Researcher: The target is an XRE family transcriptional regulator, possibly just one domain of it. Its helical surface mixes greasy side chains with charged ones, so how can a nanobody cover the former without stranding the latter away from water? These are the sequences.

Target: MNSKKLTAEELTEKQEKVKAWLHILDKIYGVKMNVFSKAIGIHNQNLHNFRKGKRGLTEEKTILLEKVIVLKYGRLLMLEDREYESISK

Starting nanobody: QVQLQESGGGLVQAGGSLRLSCAVSGIPVSEYALYWYRQAPGKQRELVAIILRSGKTAYADSAKGRFTISRDNTKNTVYLQMDNLKPEDTAVYYCNAMRGFTSYWGQGTQVTVSS

Folding the sequences together gives this model.
């Protein structure tokens, strides 16, 4: 697919978006966060610390986390982020 | 050209209130998720509040129950009502509009809460 590595700025933007979506899923939709830590192969505490800004994730884990969010919650993404509206058709 | 401009910051006593505004031009706020972030000196920028395209809202634990995000699509403006302010709320507050990976940031407004 895309072979181009993310710039530091692009990675930071992706991480901020991913954190915002995790907060939405947690607080609005009641999704348990261990779903995501299990899916991407990290300890629950590491995901918690990532969400609090106490640690980073690698680019690989960040991309995987985004993919898991889209896979499991794509319908919610389509409702809330116009960039994903075309997935349902 | 997209521009986000925060206003409404200032100095306020603990327990007081402020209303921040984020005037947006170049994009319709109705098509974006809108965010308020804040950054205190020596700390990382942290999420404060989200308003989704649908109008659903979410808040950081530190803001829940005290802050309210809203938007006015006819004025293309996003607001953060901040009540029962505490010295810990002292920070520069930024608005952010995001859709997919497209992101626009304001320049920030200083909020200072005195004890």
């Amino acid at each position: 697919m895309n072979s181009k590595k993310l710039t530091a700025e692009e990675l930071t933007e992706k991480q901020e978006k991913v954190k915002a979506w995790l907060h939405i899923l947690d607080k609005i939709y009641g999704v348990k966060m261990n779903v995501f830590s299990k899916a991407i192969g990290i300890h629950n505490q590491n995901l918690h610390n990532f969400r609090k800004g106490k640690r980073g994730l690698t680019e690989e884990k960040t991309i995987l986390l985004e993919k898991v969010i889209v896979l499991k919650y794509g319908r919610l993404l389509m409702l809330e982020d116009r960039e994903y509206e075309s997935i349902s058709k | 050209q997209v521009q986000l401009q925060e206003s409404g910051g200032g100095l306020v006593q603990a327990g007081g209130s402020l209303r921040l505004s984020c005037a947006v031009s170049g994009i319709p706020v109705s098509e974006y998720a809108l965010y308020w972030y804040r950054q205190a000196p020596g700390k990382q920028r942290e999420l404060v509040a989200i308003i989704l395209r649908s109008g659903k809202t979410a808040y950081a634990d530190s803001a829940k129950g005290r802050f309210t995000i809203s938007r006015d699509n006819t004025k293309n403006t996003v607001y953060l009502q901040m009540d029962n302010l505490k010295p810990e709320d002292t920070a520069v507050y930024y608005c952010n509009a995001m859709r997919g990976f497209t992101s626009y940031w304001g320049q920030g407004t200083q909020v200072t809460v005195s004890s």

Modeller: All structures and binding effects here are computed predictions, not laboratory measurements. Numbering runs sequentially along each chain, with no antibody scheme. Each variant is built on the best design so far, the incumbent, and compared with it.

Researcher: What does I50→F do in the binder's CDR2?

Modeller: The score is essentially unchanged, so isoleucine stays. I50 rests against the target's I24, and the larger ring also reaches H23, K27 and I28. However, binder Y59 loses its backbone hydrogen bond to target H23 and other contacts shift, so gains and losses may cancel.

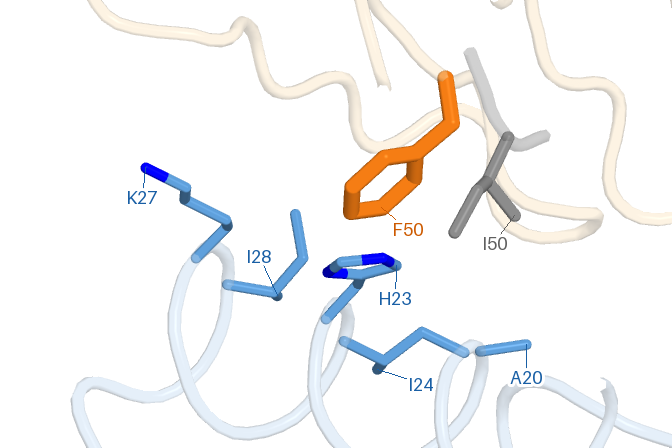
I50→F near target H23, I24, K27 and I28, with the old side chain gray, the new one orange and target residues blue. Dashes in these pictures mark polar contacts in a single prediction; a bond that most other predictions lack is treated as absent in the text.

Researcher: And S54→E, in the same loop?

Modeller: It is a poorer predicted binder and is dropped. Serine donates a hydrogen bond to the target's E80, whereas the variant has no reliable placement on the target. Glutamate plausibly replaces that donor with a repelling negative charge.

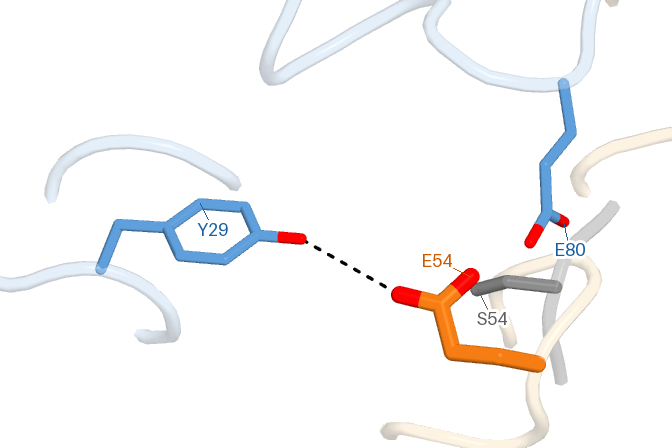
S54→E with target Y29 and E80.

Researcher: How does M98→E fare in CDR3?

Modeller: This variant is superior by the score and becomes the incumbent. Methionine merely lies against the target's K17, while glutamate forms a salt bridge with it. Giving the lysine a charged partner is the likely benefit.

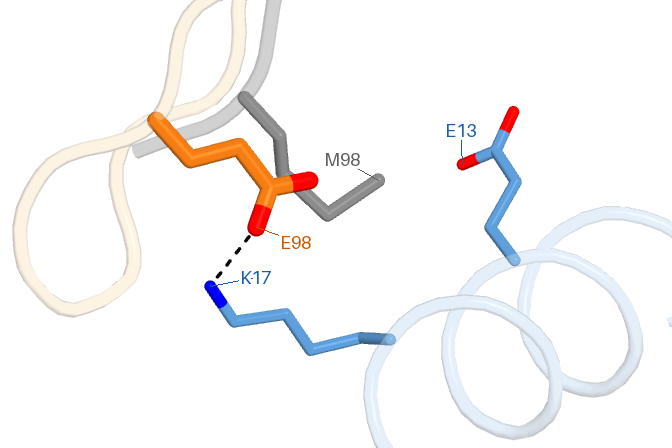
M98→E with target E13 and K17.

Researcher: What about A33→S in CDR1?

Modeller: That gives a better predicted binder, and the serine is kept. Neither side chain contacts the target consistently, but binder F101 now settles against target K17 and W21. The effect may be indirect, through the way the loops sit.

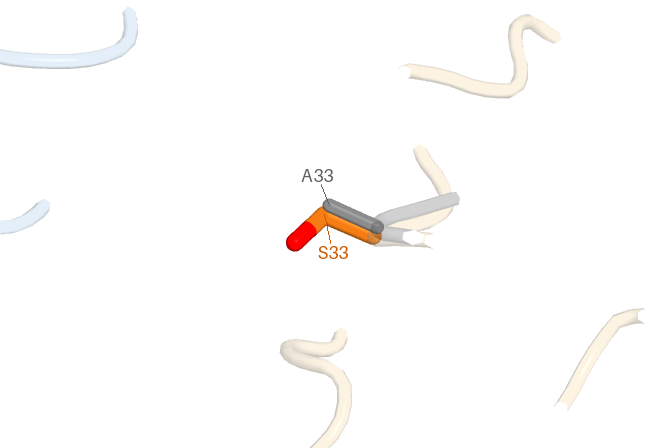
A33→S, with no target residue close enough to draw.

Researcher: What happens with R99→K, F101→Y and S103→Q together in CDR3?

Modeller: By the score the trio is superior, and all three carry forward. Binder F101 lies against target K17, W21 and I87. Tyrosine keeps the first two, adds L79 and E83, and hydrogen-bonds to E66, along with a backbone hydrogen bond to E83. Binder K99 meets target M78, where arginine only grazed E83, and binder Q103 brushes target K17, where serine had no regular partner.

Elsewhere, binder E98 gains a hydrogen bond to target W21, and binder Y37 reaches target E16. A ring with a hydroxyl suits such mixed surroundings, but no single mutation can take the credit.

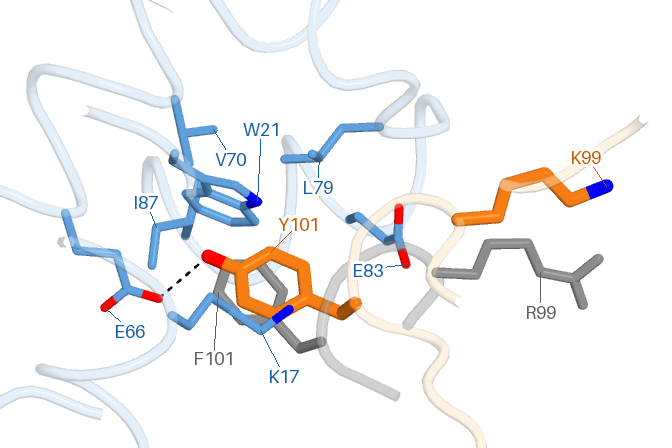
F101→Y and R99→K with target K17, W21, E66, V70, L79, E83 and I87.

Researcher: Does T57→I in CDR2 change anything?

Modeller: The score hardly moves, and threonine remains. Both residues only skim the target's I28, so the extra hydrophobicity probably has little to bury itself against.

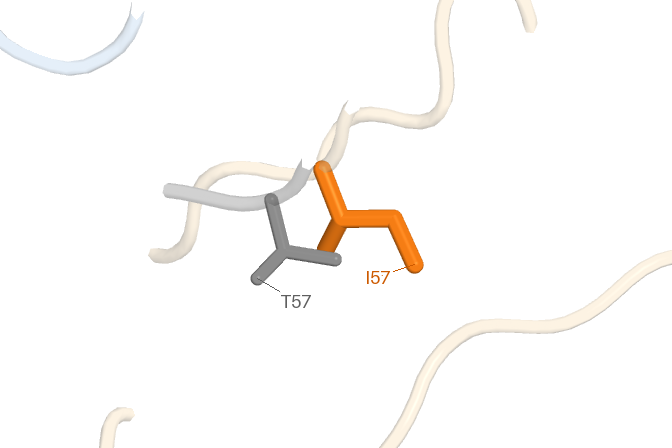
T57→I, with no target residue near enough to show.

Researcher: Take Y35→A in CDR1, Y59→F in CDR2 and G100→Q in CDR3 together.

Modeller: The result is a far poorer predicted binder, and the incumbent stands. There, binder Y35 covers target I24, while binder Y59 and G100 make backbone hydrogen bonds to target H23 and K17, respectively. The variant cannot be placed with confidence. Removing a ring could leave a cavity, and replacing glycine could strain the loop, but these effects are not separated.

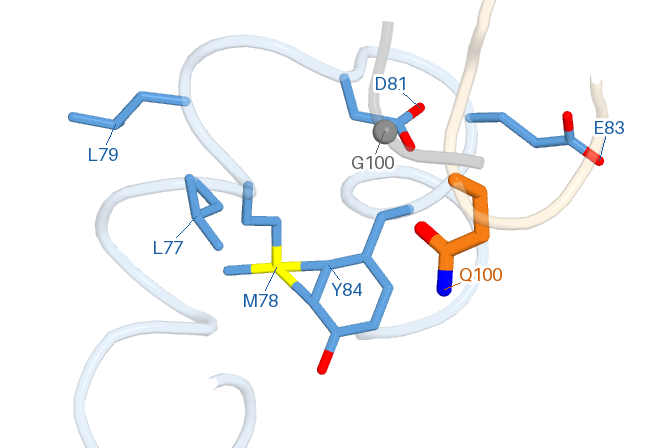
G100→Q with target L77, M78, L79, D81, E83 and Y84.

Researcher: What about G100→D alone?

Modeller: It is level by the score and is not adopted. Glycine's backbone hydrogen bond to target K17 gives way to glancing contacts with M78, L79 and E80. Meanwhile, binder E98 lies closer against target K17 and W21, and binder R45 meets target E16, perhaps compensating. Glycine does not appear essential here.

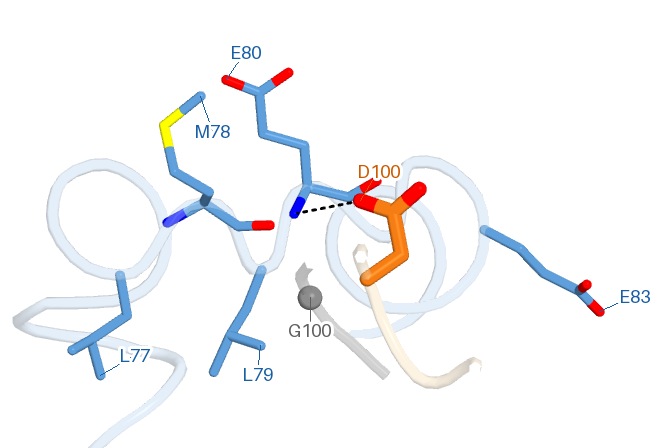
G100→D with target L77, M78, L79, E80 and E83.

Researcher: How does Y101→H in CDR3 compare?

Modeller: It is far inferior by the score, so tyrosine stays. Histidine holds none of tyrosine's contacts with target K17, W21, L79 and E83, nor the hydrogen bond to E66. Binder R45 also replaces Y37 against target E16. The smaller, more polar ring seems unable to fill the site.

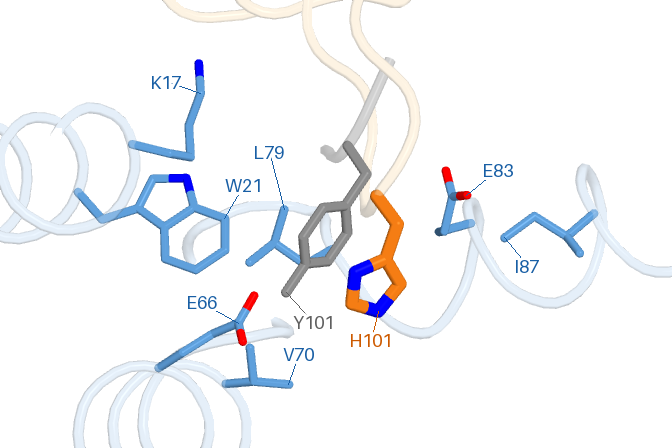
Y101→H with target K17, W21, E66, V70, L79, E83 and I87.

Researcher: What does the charge reversal E31→R do in CDR1?

Modeller: Predicted binding is about the same, and the incumbent is retained. Glutamate just grazes target M78, and arginine finds no lasting partner, which suggests a peripheral position. Binder Y37 leaves target E16, and binder E98 loses its salt bridge to target K17. Since the score holds, that bridge may not be the whole benefit of E98.

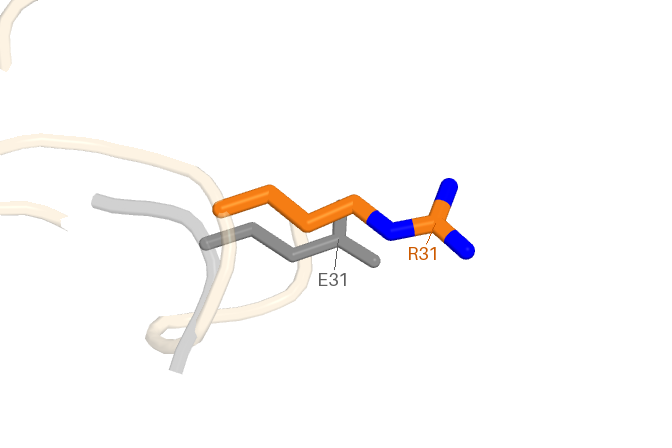
E31→R, with no target residue within drawing distance.

Researcher: Back in CDR2, what about I50→N?

Modeller: This is a much poorer predicted binder and is discarded. The incumbent's isoleucine sits against target H23 and I24, but with asparagine no dependable complex emerges. Burying an amide against a hydrophobic patch probably costs water contacts without replacing them.

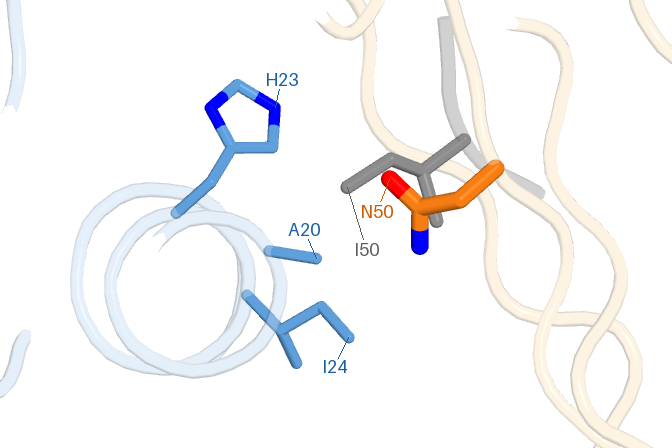
I50→N with target A20, H23 and I24.

Researcher: And K56→L, also in CDR2?

Modeller: By the score it is greatly inferior, so lysine stays. K56 lies against the target's I28, and the leucine variant has no trustworthy binding arrangement. Leucine might seem a natural partner for isoleucine, so that contact does not explain the loss. Lysine's reach, flexibility or charge may matter.

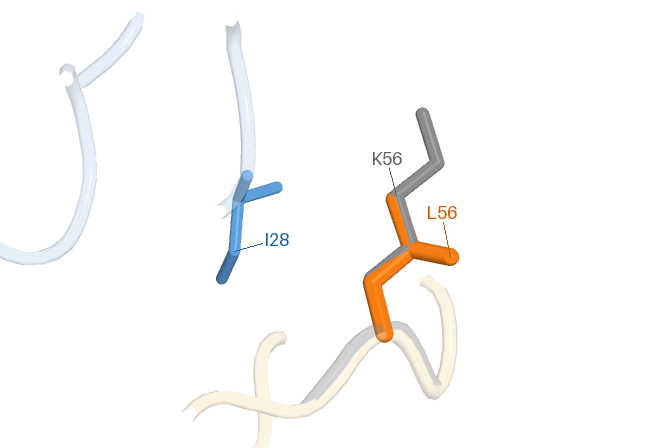
K56→L beside target I28, with the variant laid onto the earlier design's pose.

Researcher: What happens with I50→L?

Modeller: It makes a far poorer predicted binder, and isoleucine is retained. Leucine still meets target I24 but loses H23. Binder Y37 also leaves target E16, and binder E98 loses its hydrogen bond to target W21. With phenylalanine tolerated on the starting design, and leucine and asparagine costly here, the position seems to need the right shape as well as hydrophobicity.

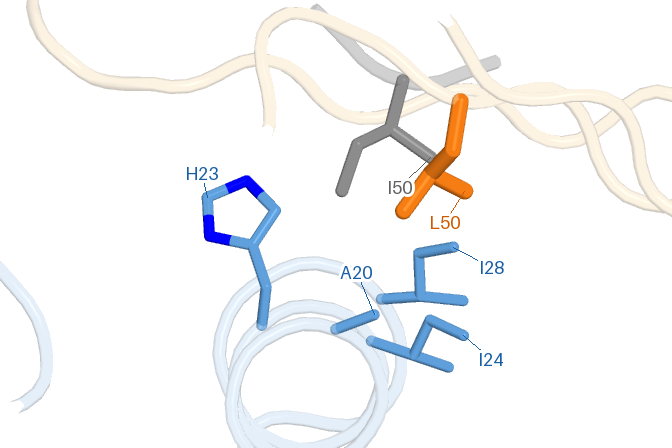
I50→L with target A20, H23, I24 and I28.

Researcher: Consider E31→I and Y35→F in CDR1, with Q103→A in CDR3.

Modeller: The combination is far inferior by the score, and none of it is kept. In the incumbent, binder Y35 rests on target I24, while binder E31 and Q103 lightly touch target M78 and K17, respectively. The variant's position is too uncertain to read contacts from. Both variants that alter Y35 fare badly, which makes it a suspect, but each carries other mutations.

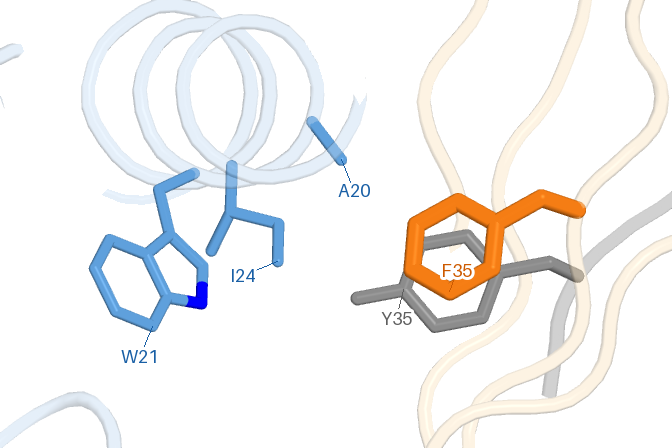
Y35→F with target A20, W21 and I24.

Researcher: How about Y101→N in CDR3?

Modeller: Asparagine gives a much poorer predicted binder, leaving the incumbent in place. No convincing complex is predicted to replace the one in which tyrosine spans target K17, W21, L79, E83 and E66. As with histidine, hydrogen-bonding ability seems insufficient without a large, mostly nonpolar ring.

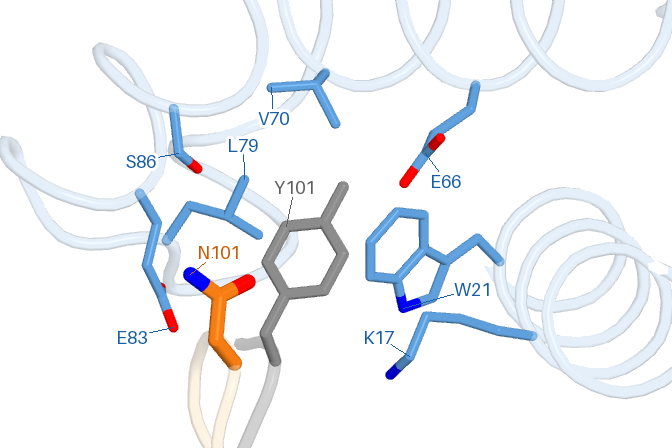
Y101→N laid onto the earlier design's pose, with target K17, W21, E66, V70, L79, E83 and S86.

Researcher: What does V29→A do in the binder's CDR1?

Modeller: It yields a better predicted binder, which becomes the incumbent. Neither residue keeps in contact with the target. Yet binder Y35 gains target A20, binder N96 hydrogen-bonds to target K17, and binder R45 takes over from Y37 at target E16. The smaller side chain may let the binder seat differently, though the contacts do not show how.

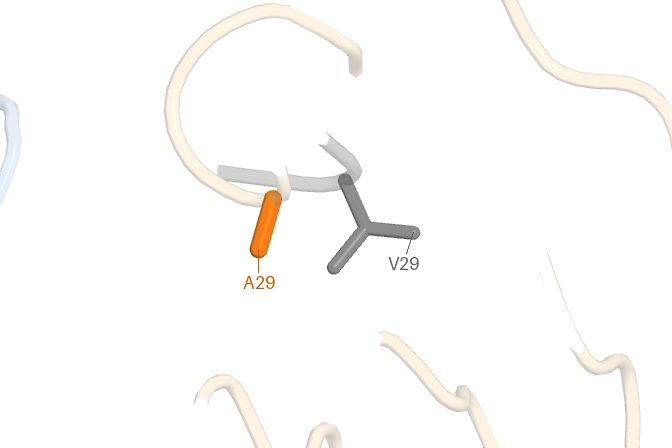
V29→A, with the old binder laid onto the new pose and no target residue close enough to draw.

Researcher: And next door, S30→M?

Modeller: That variant is inferior by the score, so serine remains. Neither side chain engages the target steadily, but binder N96 and Q103 both lose hydrogen bonds to target K17, and Y37 replaces the binder's R45 at target E16. Added bulk may disturb the seating indirectly.

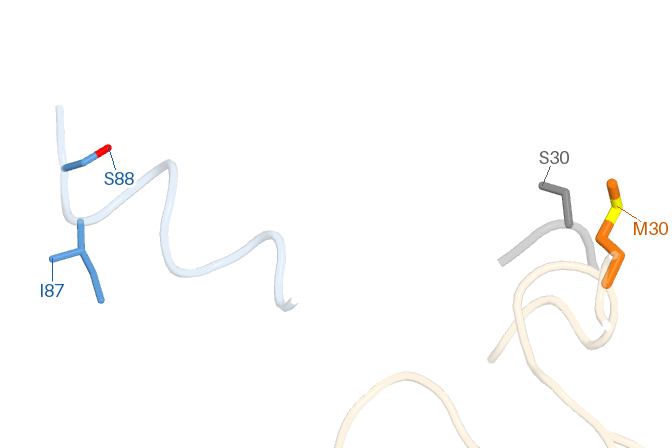
S30→M with target I87 and S88.

Researcher: What about K56→Y in CDR2, with K99→R and Y101→L in CDR3?

Modeller: Together they make a far poorer predicted binder and are rejected. In the incumbent, binder K56 meets target I28, binder K99 now lacks a regular partner, and binder Y101 nestles against target W21, V70 and M78. The variant has no credible docking position. Positions 56 and 101 have each proved sensitive alone, so either could be responsible.

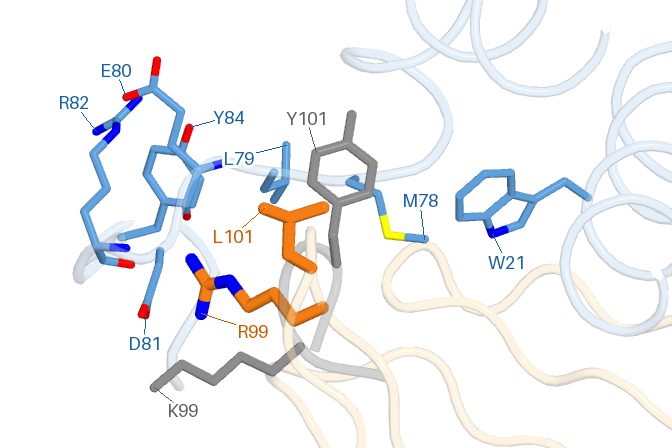
Y101→L and K99→R laid onto the earlier design's pose, with target W21, M78, L79, E80, D81, R82 and Y84.

Researcher: Which design comes out best overall?

Modeller: The one carrying V29→A, A33→S, M98→E, R99→K, F101→Y and S103→Q. It is a far better predicted binder than the starting nanobody, and its interface is modelled with confidence.

Final nanobody: QVQLQESGGGLVQAGGSLRLSCAVSGIPASEYSLYWYRQAPGKQRELVAIILRSGKTAYADSAKGRFTISRDNTKNTVYLQMDNLKPEDTAVYYCNAEKGYTQYWGQGTQVTVSS

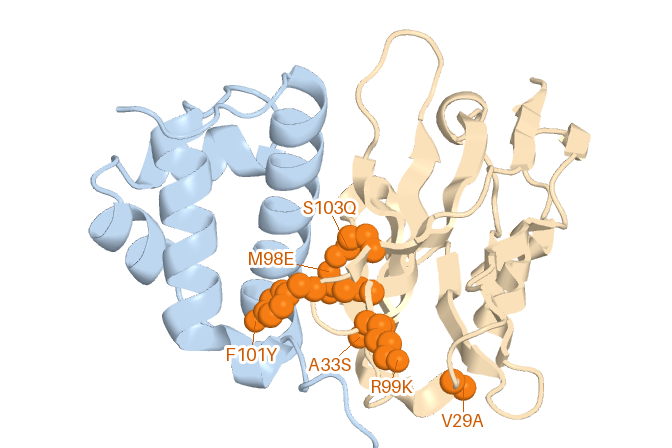
The final complex, with the target pale blue, the binder pale orange and side chains that differ from the start as orange spheres.

Researcher: So what does this target want from a binder?

Modeller: The predictions favor close-fitting cover of the target's A20, H23, I24 and I28, supplied by binder Y35, L47, I50, L52, K56 and A58, with a backbone hydrogen bond from binder Y59 to target H23. Isoleucine suits binder position 50, and lysine suits 56. Over target W21, V70 and M78, they favor a large aromatic ring at binder 101, tyrosine in the best design.

They also favor polar partners for the target's charges. Binder E98 forms a salt bridge with target K17 and a hydrogen bond with W21, while binder N96 and Q103 hydrogen-bond to the same lysine. Binder R45 pairs with target E16, and binder D61 with target K52, though neither pair is tested by mutation. In CDR1, small residues at 29, 30 and 33 appear to help indirectly.

The changes to avoid in the binder, by these predictions, are asparagine or leucine at 50, glutamate at 54, leucine at 56, methionine at 30, and smaller polar residues at 101.